# Editing a minibinder against a Selenomonas HD domain-containing protein

The target, an HD domain-containing protein from Selenomonas: MLEQLCFEIEDMNLKVELAVRERQLCYRVGDGEFAVLDGGRRWLRRLEKLHLGSWRASYQPPVPPERHSLWRLAFKDSKLGQRRIVGDNAHPGSWAAFIDLMNEIPGVEINRVRQLEQVALILHDTMDNPRGNIYLPKSKKISLVEKLIINRGKHILVFTRHKQGLGTERHAFDSVRNVPLLLERIAEHAAEWQMQQDGVTDDFLPRVEWKLSWRDGSEDTGCYVLRGDAMPEPWKNFMEEIGKFTGNVRGRIF

The starting design, a minibinder of 64 residues: MDEFEEIEEDANTAARLIELLRRNGIPKEAYERVDALGRRFQVVRAYDPRNPDRPILISEQLPR

Computed backbone of the complex, before any changes:
Amino acid sequence: MLEQLCFEIEDMNLKVELAVRERQLCYRVGDGEFAVLDGGRRWLRRLEKLHLGSWRASYQPPVPPERHSLWRLAFKDSKLGQRRIVGDNAHPGSWAAFIDLMNEIPGVEINRVRQLEQVALILHDTMDNPRGNIYLPKSKKISLVEKLIINRGKHILVFTRHKQGLGTERHAFDSVRNVPLLLERIAEHAAEWQMQQDGVTDDFLPRVEWKLSWRDGSEDTGCYVLRGDAMPEPWKNFMEEIGKFTGNVRGRIF
Amino acid sequence: MDEFEEIEEDANTAARLIELLRRNGIPKEAYERVDALGRRFQVVRAYDPRNPDRPILISEQLPR
Repeated sequence: MLEQLCFEIEDMNLKVELAVRERQLCYRVGDGEFAVLDGGRRWLRRLEKLHLGSWRASYQPPVPPERHSLWRLAFKDSKLGQRRIVGDNAHPGSWAAFIDLMNEIPGVEINRVRQLEQVALILHDTMDNPRGNIYLPKSKKISLVEKLIINRGKHILVFTRHKQGLGTERHAFDSVRNVPLLLERIAEHAAEWQMQQDGVTDDFLPRVEWKLSWRDGSEDTGCYVLRGDAMPEPWKNFMEEIGKFTGNVRGRIF
Repeated sequence: MDEFEEIEEDANTAARLIELLRRNGIPKEAYERVDALGRRFQVVRAYDPRNPDRPILISEQLPR
């Protein structure tokens, strides 16, 4: 049976305290006074189903962040004893459900949107052979491969473009401010990106393979064939944002 | 190594080269680029000693 719980998110200046007193669940938010939570027994039963005892003592991101986002959970339970859990930008698998429960407490509003750590894209396409001229017909297309990676912890965007037989361009952009903002805009459309087209193979061109790496350590991957009538609208907007970020509009698929 | 692991290594290399530039200062060969929106970028051509025939252009936006 839960006896006490304290939950803190440092960058939100949030502190939520719970105590079971006389068979009632009491709560306090910040420097407020303790009040009785309406429906506290049902709330506690839902908390018990999250199995907080299975949470690790520490949750750290796979790559050290430049900006820490710290949270702490301490609780005392008659069966589990006293537990202390700390985290930095990384969360247990039942985090969203825990936040939903916390948001039922009056005065608590926690945004549970997942944050991107990294986006990686690989575009495969073809292009006309630029060595064709008016005296000799262009005899075949050459391959074009573009690669893009955006990483929050490194504050970097790297873009490469390889044209078969012509070489590779490599560009890096370093921005402590703008890389996190770009990743937040991408995260807003991530559900639409996670749709995978059936039957997409190496033979389909133009084709984009992508990988989203989240701060919680999860990854999502997918593949699109970039044809006009099958191309999702968020993709066009994303490529415009990349072009604005780099100062070199890359409307390859647009 | 799959294609995603390759691109992640490219990011690691670029980040290392950027850190070296910060420690050692901007080389005299640096140049400025102005994009279509009038934004100014300082551009440095950097070389990874492991792949000297594969330079990387490192850009940082300059204040107005």

Every structure and every effect on binding described here is a computed estimate, and none was measured.

## The site

The binder lay against a target β-sheet and the helices beside it. On its first helix, F4, I7 and A11 covered a nonpolar patch around target A120, I122 and I149, while binder E6 and E8 formed salt bridges with target K147 and K211.

The binder's third strand ran alongside the target's sheet edge, where binder L57 and S59 made backbone hydrogen bonds with target R170 and A172. Binder R33, D35 and R39 reached the end of a target helix, around K244 to G247.

Each round edited the working design, meaning the best so far, and was compared with it. Edits always refer to binder positions.

## Round 1: D10E

Once the binder acquired D10E, the complex was predicted to be more stable. On the first helix, D10 had only grazed target T160, whereas E10 formed a salt bridge with target R170. Glutamate carries the same charge as aspartate on a chain one methylene longer, and that extra reach probably made the pairing possible. D10E entered the working design.

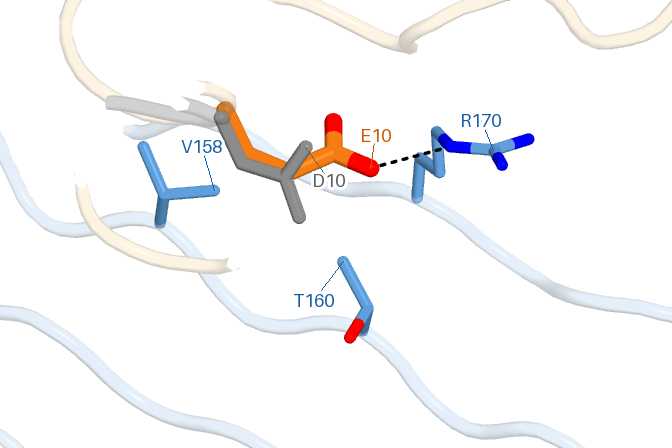
D10E, with the old side chain in gray, the new one in orange, and target V158, T160 and R170 in blue. Here and below, any dashes link polar atoms that lie close in one sampled model; the text goes by what most predictions agree on, which may be fewer bonds.

## Round 2: A15I

Under A15I, predicted affinity moved downward. A15, on the first helix, rested against target K154, and isoleucine kept that contact while also reaching target I156. The added contact does not explain the loss, although a bulky, β-branched residue may have suited this helical position less well than alanine. A15 was retained.

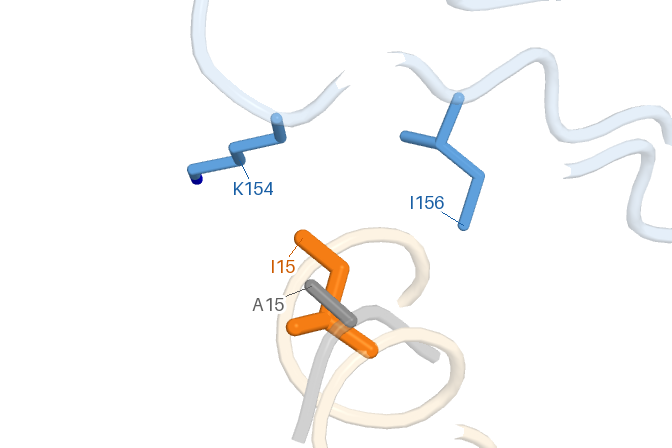
A15I beside target K154 and I156.

## Round 3: I58L

The predicted change in binding for I58L was a decrease. Both side chains at this third-strand position only brushed target A172, so the contacts offer no explanation. Isoleucine generally favors β-strands more than leucine does, which may have mattered. The edit was dropped.

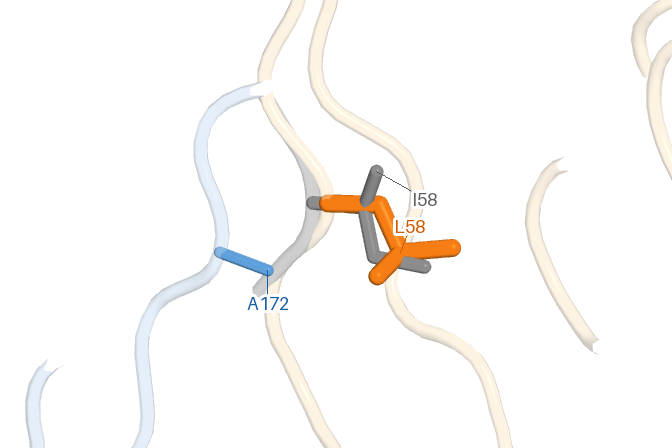
I58L beside target A172.

## Round 4: A14I+P55D

With A14I+P55D, the modelled complex was less stable. A14, on the first helix, had lightly touched target I156, V158 and A172, and isoleucine settled against V158. Binder loop position 55 stayed at the fringe of target R170.

Elsewhere, binder I7 and N12 gained packing against target I122 and K154, but binder E6 lost its salt bridge to target K147 and binder E8 came off target I149. The larger residue may have nudged the helix, though the two edits cannot be judged separately. Neither was kept.

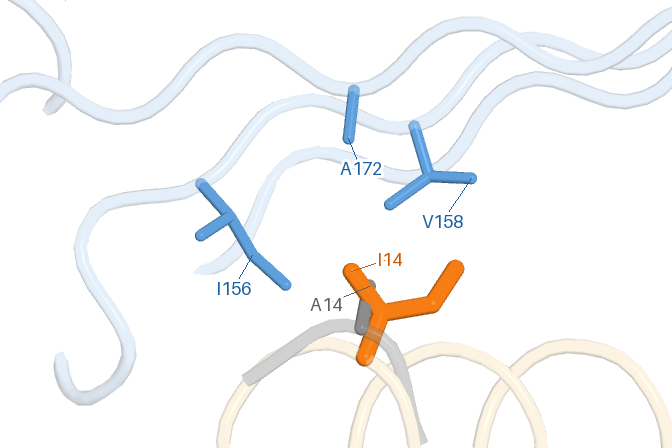
A14I among target I156, V158 and A172.

## Round 5: E8Q

Under E8Q, predicted affinity hardly moved. Glutamine preserved this helix position's hydrogen bond to target Q118 but gave up the salt bridge with target K211 and the packing against target I149. Binder E10 gained contact with target T160, while binder I18 lost it with target I156. The salt bridge seemed dispensable in this setting, but with no gain, E8 stayed.

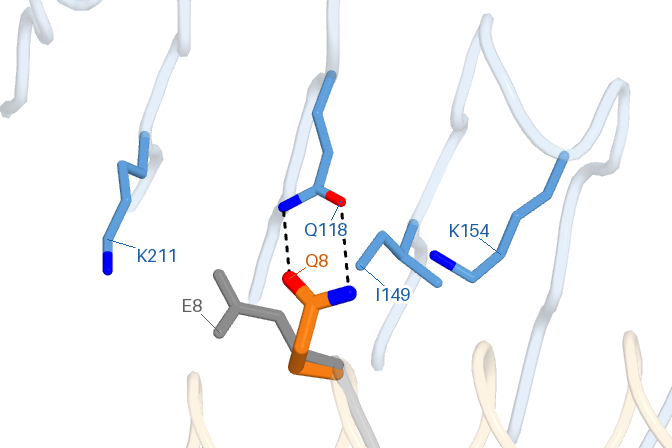
E8Q with target Q118, I149, K154 and K211.

## Round 6: A11L+N51D

For A11L+N51D, the computed change in binding was an increase. On the first helix, A11 had touched only target I149, while leucine spread across target I149, N151, K154 and I156, plausibly burying more nonpolar surface. In the loop, N51 had no consistent partner, and D51 just reached target R170.

Binder D48 also gained a salt bridge with target R170, and binder E10 settled against target V158 and T160, although binder N12 lost its hydrogen bond to target K154. Better packing and added negative charge near the arginine could both have helped, as neither edit was tried alone. Both joined the working design.

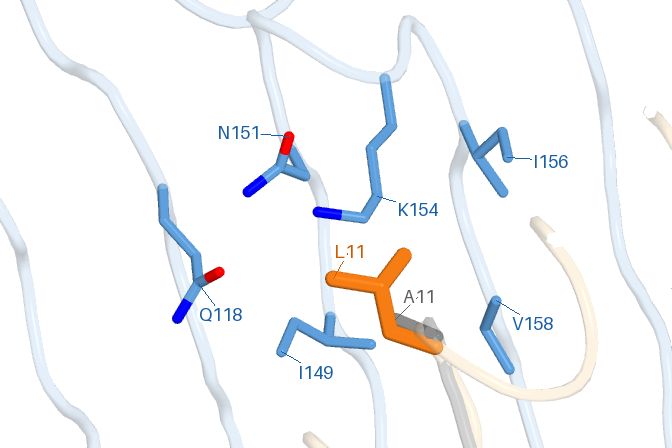
A11L with target I149, N151, K154, I156 and their neighbors.

## Round 7: E60M

When the binder took on E60M, the complex was predicted to become more stable. E60, on the third strand, had placed a negative charge near target D174, and the neutral methionine only skimmed that residue. Next door, binder Q61 gained a backbone hydrogen bond with target D174, along with a hydrogen bond and packing at target S175.

Binder D35 and R39 lost packing against target G247 and K244. Even so, removing the repulsion probably let the strands pair further along the sheet edge. E60M was carried forward.

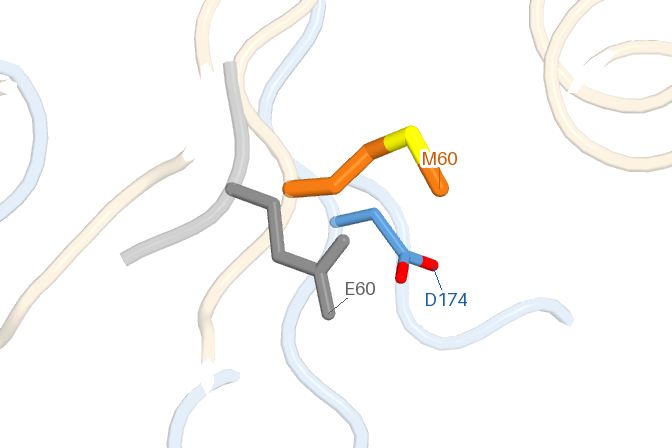
E60M beside target D174.

## Round 8: R39Y+I56Q

Under R39Y+I56Q, predicted affinity fell steeply. R39, on the second strand, had hydrogen-bonded to the backbone of target K244 and leaned on target F245. I56, on the third, had lain against target R170 and H171. Neither replacement held a consistent contact.

The binder shifted on the target, and even its first helix lost contacts, including the salt bridge from E8 to target K211. Two supports seem to have gone at once, so the cost of each is unknown. Both edits were discarded.

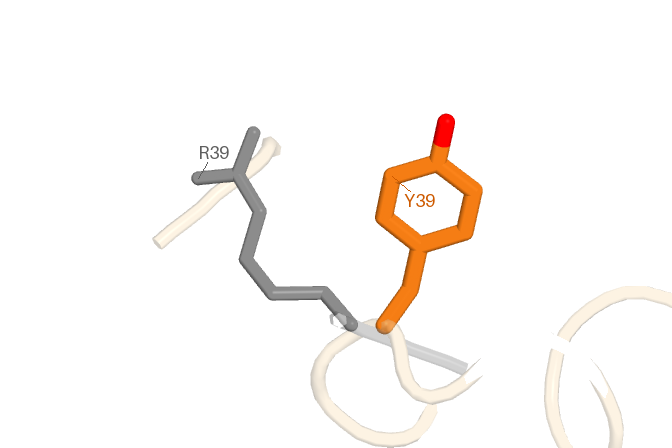
R39Y, with the earlier binder superimposed on the edited one.

## Round 9: R22E

The predicted change in binding for R22E was essentially none. R22, late in the first helix, had formed a salt bridge with target D174, and glutamate put a like charge there instead. Tolerance of a charge reversal suggests that the pair contributed little, perhaps because water screened it. R22 remained.

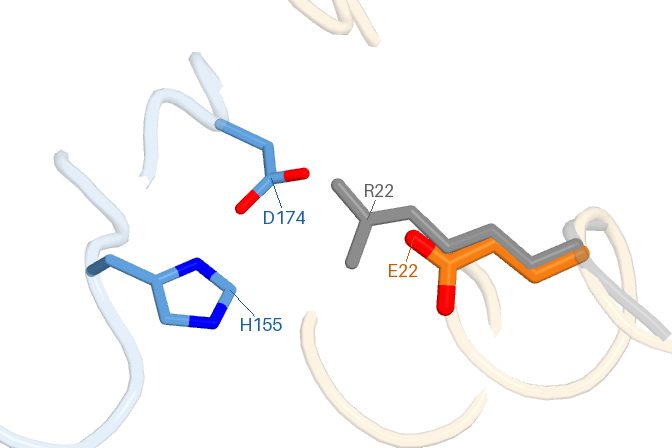
R22E near target H155 and D174.

## Round 10: D35H

With D35H in the binder, the modelled complex lost stability. D35, on the first strand, had only grazed target K244 and F245. Histidine lay against target F173 and hydrogen-bonded to the backbone of target F245, but binder R39 lost its bond to the backbone of target K244. The new contacts may have displaced a more useful one, and the edit was dropped.

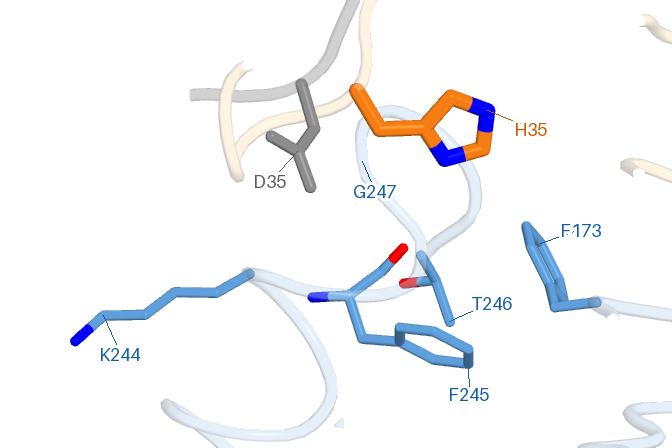
D35H with target F173 and K244 through G247.

## Round 11: E3Q

Under E3Q, computed affinity stayed about level. Near the start of the first helix, glutamine turned a like-charge approach to target E209 into a hydrogen bond. It kept the contacts with target I122 and H124 but lost the one with target K147, while binder R39 gained a hydrogen bond to target N178. These changes may have offset one another, and E3 was retained.

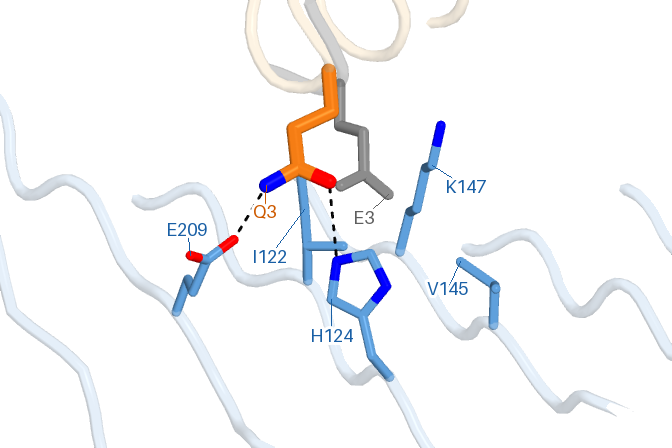
E3Q among target I122, H124, V145, K147 and E209.

## Round 12: R22L

For R22L, the predicted change in binding was negligible. Leucine gave up the salt bridge to target D174 and found no lasting partner, which again suggested that the bridge mattered little. The working design was unchanged.

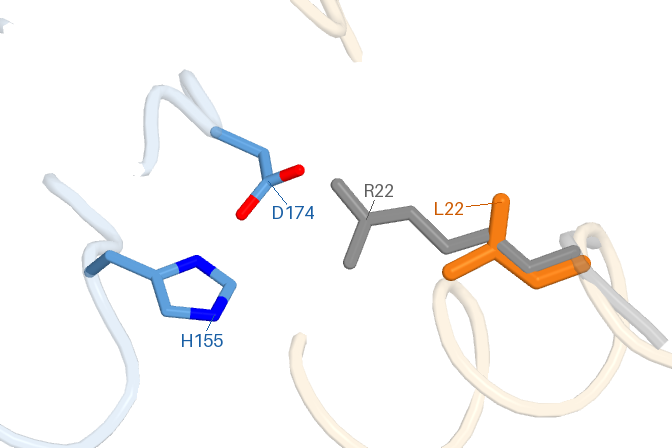
R22L near target H155 and D174.

## Round 13: S59N

Once the binder acquired S59N, the complex was predicted to be about as stable as before. Like serine, asparagine on the third strand made backbone hydrogen bonds with target A172 and D174 and rested against target F173. Those bonds belong to the main chain, which probably explains the tolerance. S59 stayed.

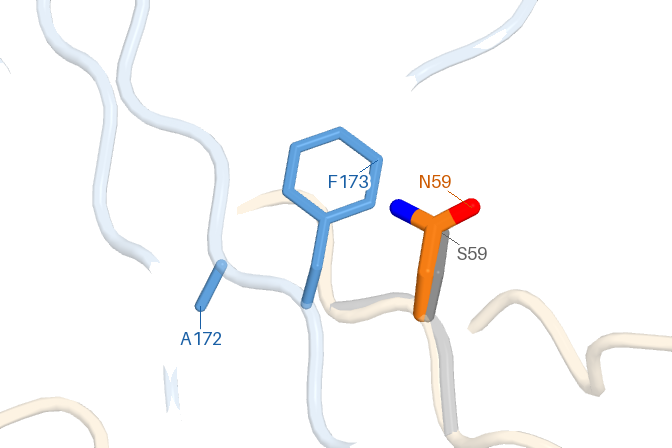
S59N beside target A172 and F173.

## Round 14: R22K

Under R22K, predicted affinity held roughly steady. Lysine preserved both the positive charge and the salt bridge with target D174, as expected of a conservative exchange. It was not adopted.

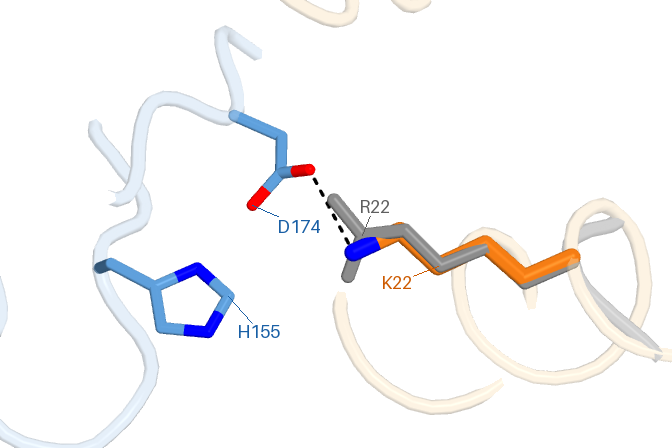
R22K near target H155 and D174.

## Round 15: R54G

The computed change in binding for R54G was a decrease. Loop residue R54 had lain along target T168 and R170 and hydrogen-bonded to both, whereas glycine scarcely reached R170. Binder E3, E8 and E10 also lost packing against target K147, I149 and T160, respectively. Removing the long side chain and making the loop more flexible may have loosened the wider interface. R54 was kept.

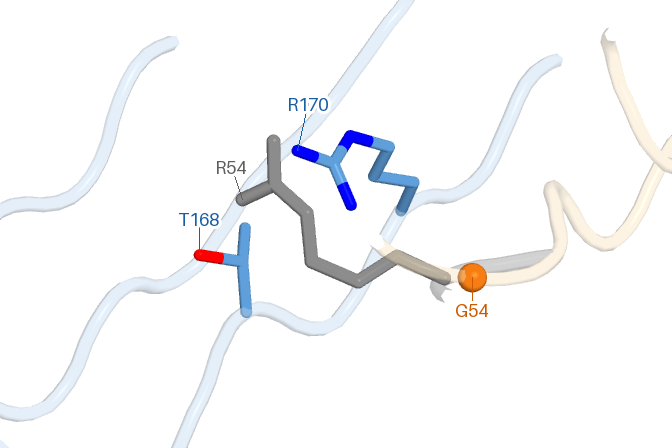
R54G beside target T168 and R170.

## Round 16: R22I

With R22I, the modelled complex was about as stable as before. Isoleucine lost the salt bridge to target D174 and made no regular contact in its place. Acidic, basic and nonpolar replacements had now all fared alike at this position, and R22 stayed.

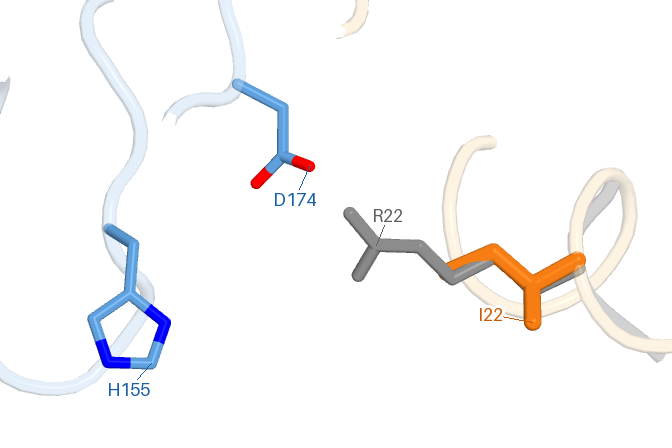
R22I near target H155 and D174.

## Round 17: R33K

Under R33K, predicted affinity was largely unmoved. In the working design, R33 on the first strand only skirted target F173 and F245 through G247, and lysine just brushed target N248. Neither seemed engaged enough to matter, and the edit was set aside.

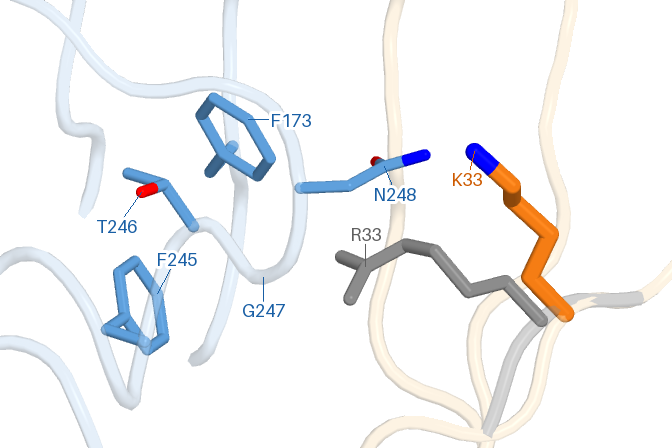
R33K with target F173 and F245 through N248.

## Round 18: Q61Y

For Q61Y, the predicted change in binding was a decrease. Q61, on the third strand, had paired with the backbone of target D174 and hydrogen-bonded to target S175 and N178. Tyrosine still lay against S175 but traded those bonds for one to the backbone of target F245. Binder R39 also switched its hydrogen bond from the backbone of target K244 to target N178. The ring probably fitted this polar spot poorly, and Q61 was retained.

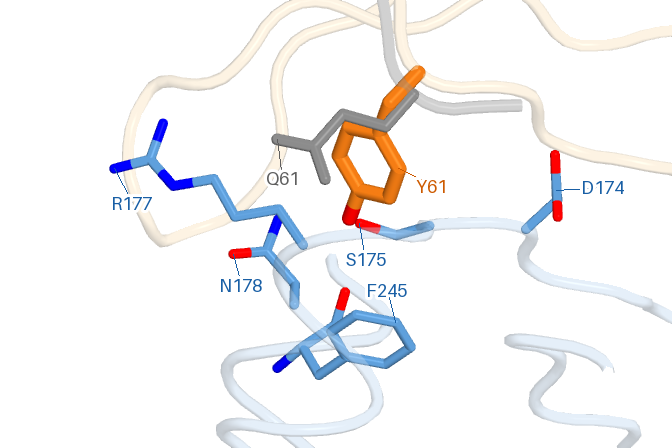
Q61Y among target D174, S175, R177, N178 and F245.

## The final design

The best design carried D10E+A11L+N51D+E60M. It was predicted to bind far better than the starting design, and its interface was modelled with confidence.

Its sequence: MDEFEEIEEELNTAARLIELLRRNGIPKEAYERVDALGRRFQVVRAYDPRDPDRPILISMQLPR

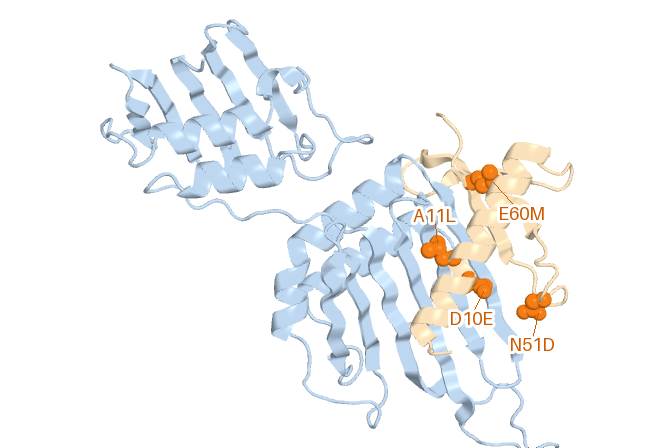
The whole final complex, with the target in pale blue, the binder in pale orange, and side chains that differ from the start as orange spheres.

## What this target wants from a binder

Along the binder's first helix, the predictions favored nonpolar F4, I7 and L11 over the target's sheet, with a glutamate at position 10 to reach target R170. Leucine at 11 was tested only together with D51. Bulk did not help everywhere: isoleucine fared worse at 15, as it did at 14 when combined with P55D.

At the sheet edge, the predictions favored backbone pairing through binder positions 57, 59 and 61, with isoleucine over leucine at 58, neutral methionine over glutamate at 60, and glutamine over tyrosine at 61. Binder D48, R54 and I56 gathered around target R170, while binder R39 held the backbone of target K244. The predictions argued against glycine at 54, histidine at 35, and the pair R39Y+I56Q.

Binder position 22 accepted every replacement tried, and E3Q, E8Q, R33K and S59N were each about neutral, so these positions appear to offer some freedom. Overall, the predictions favored designs that covered the target's nonpolar patch, engaged its R170 and kept the strand pairing intact as far as its D174.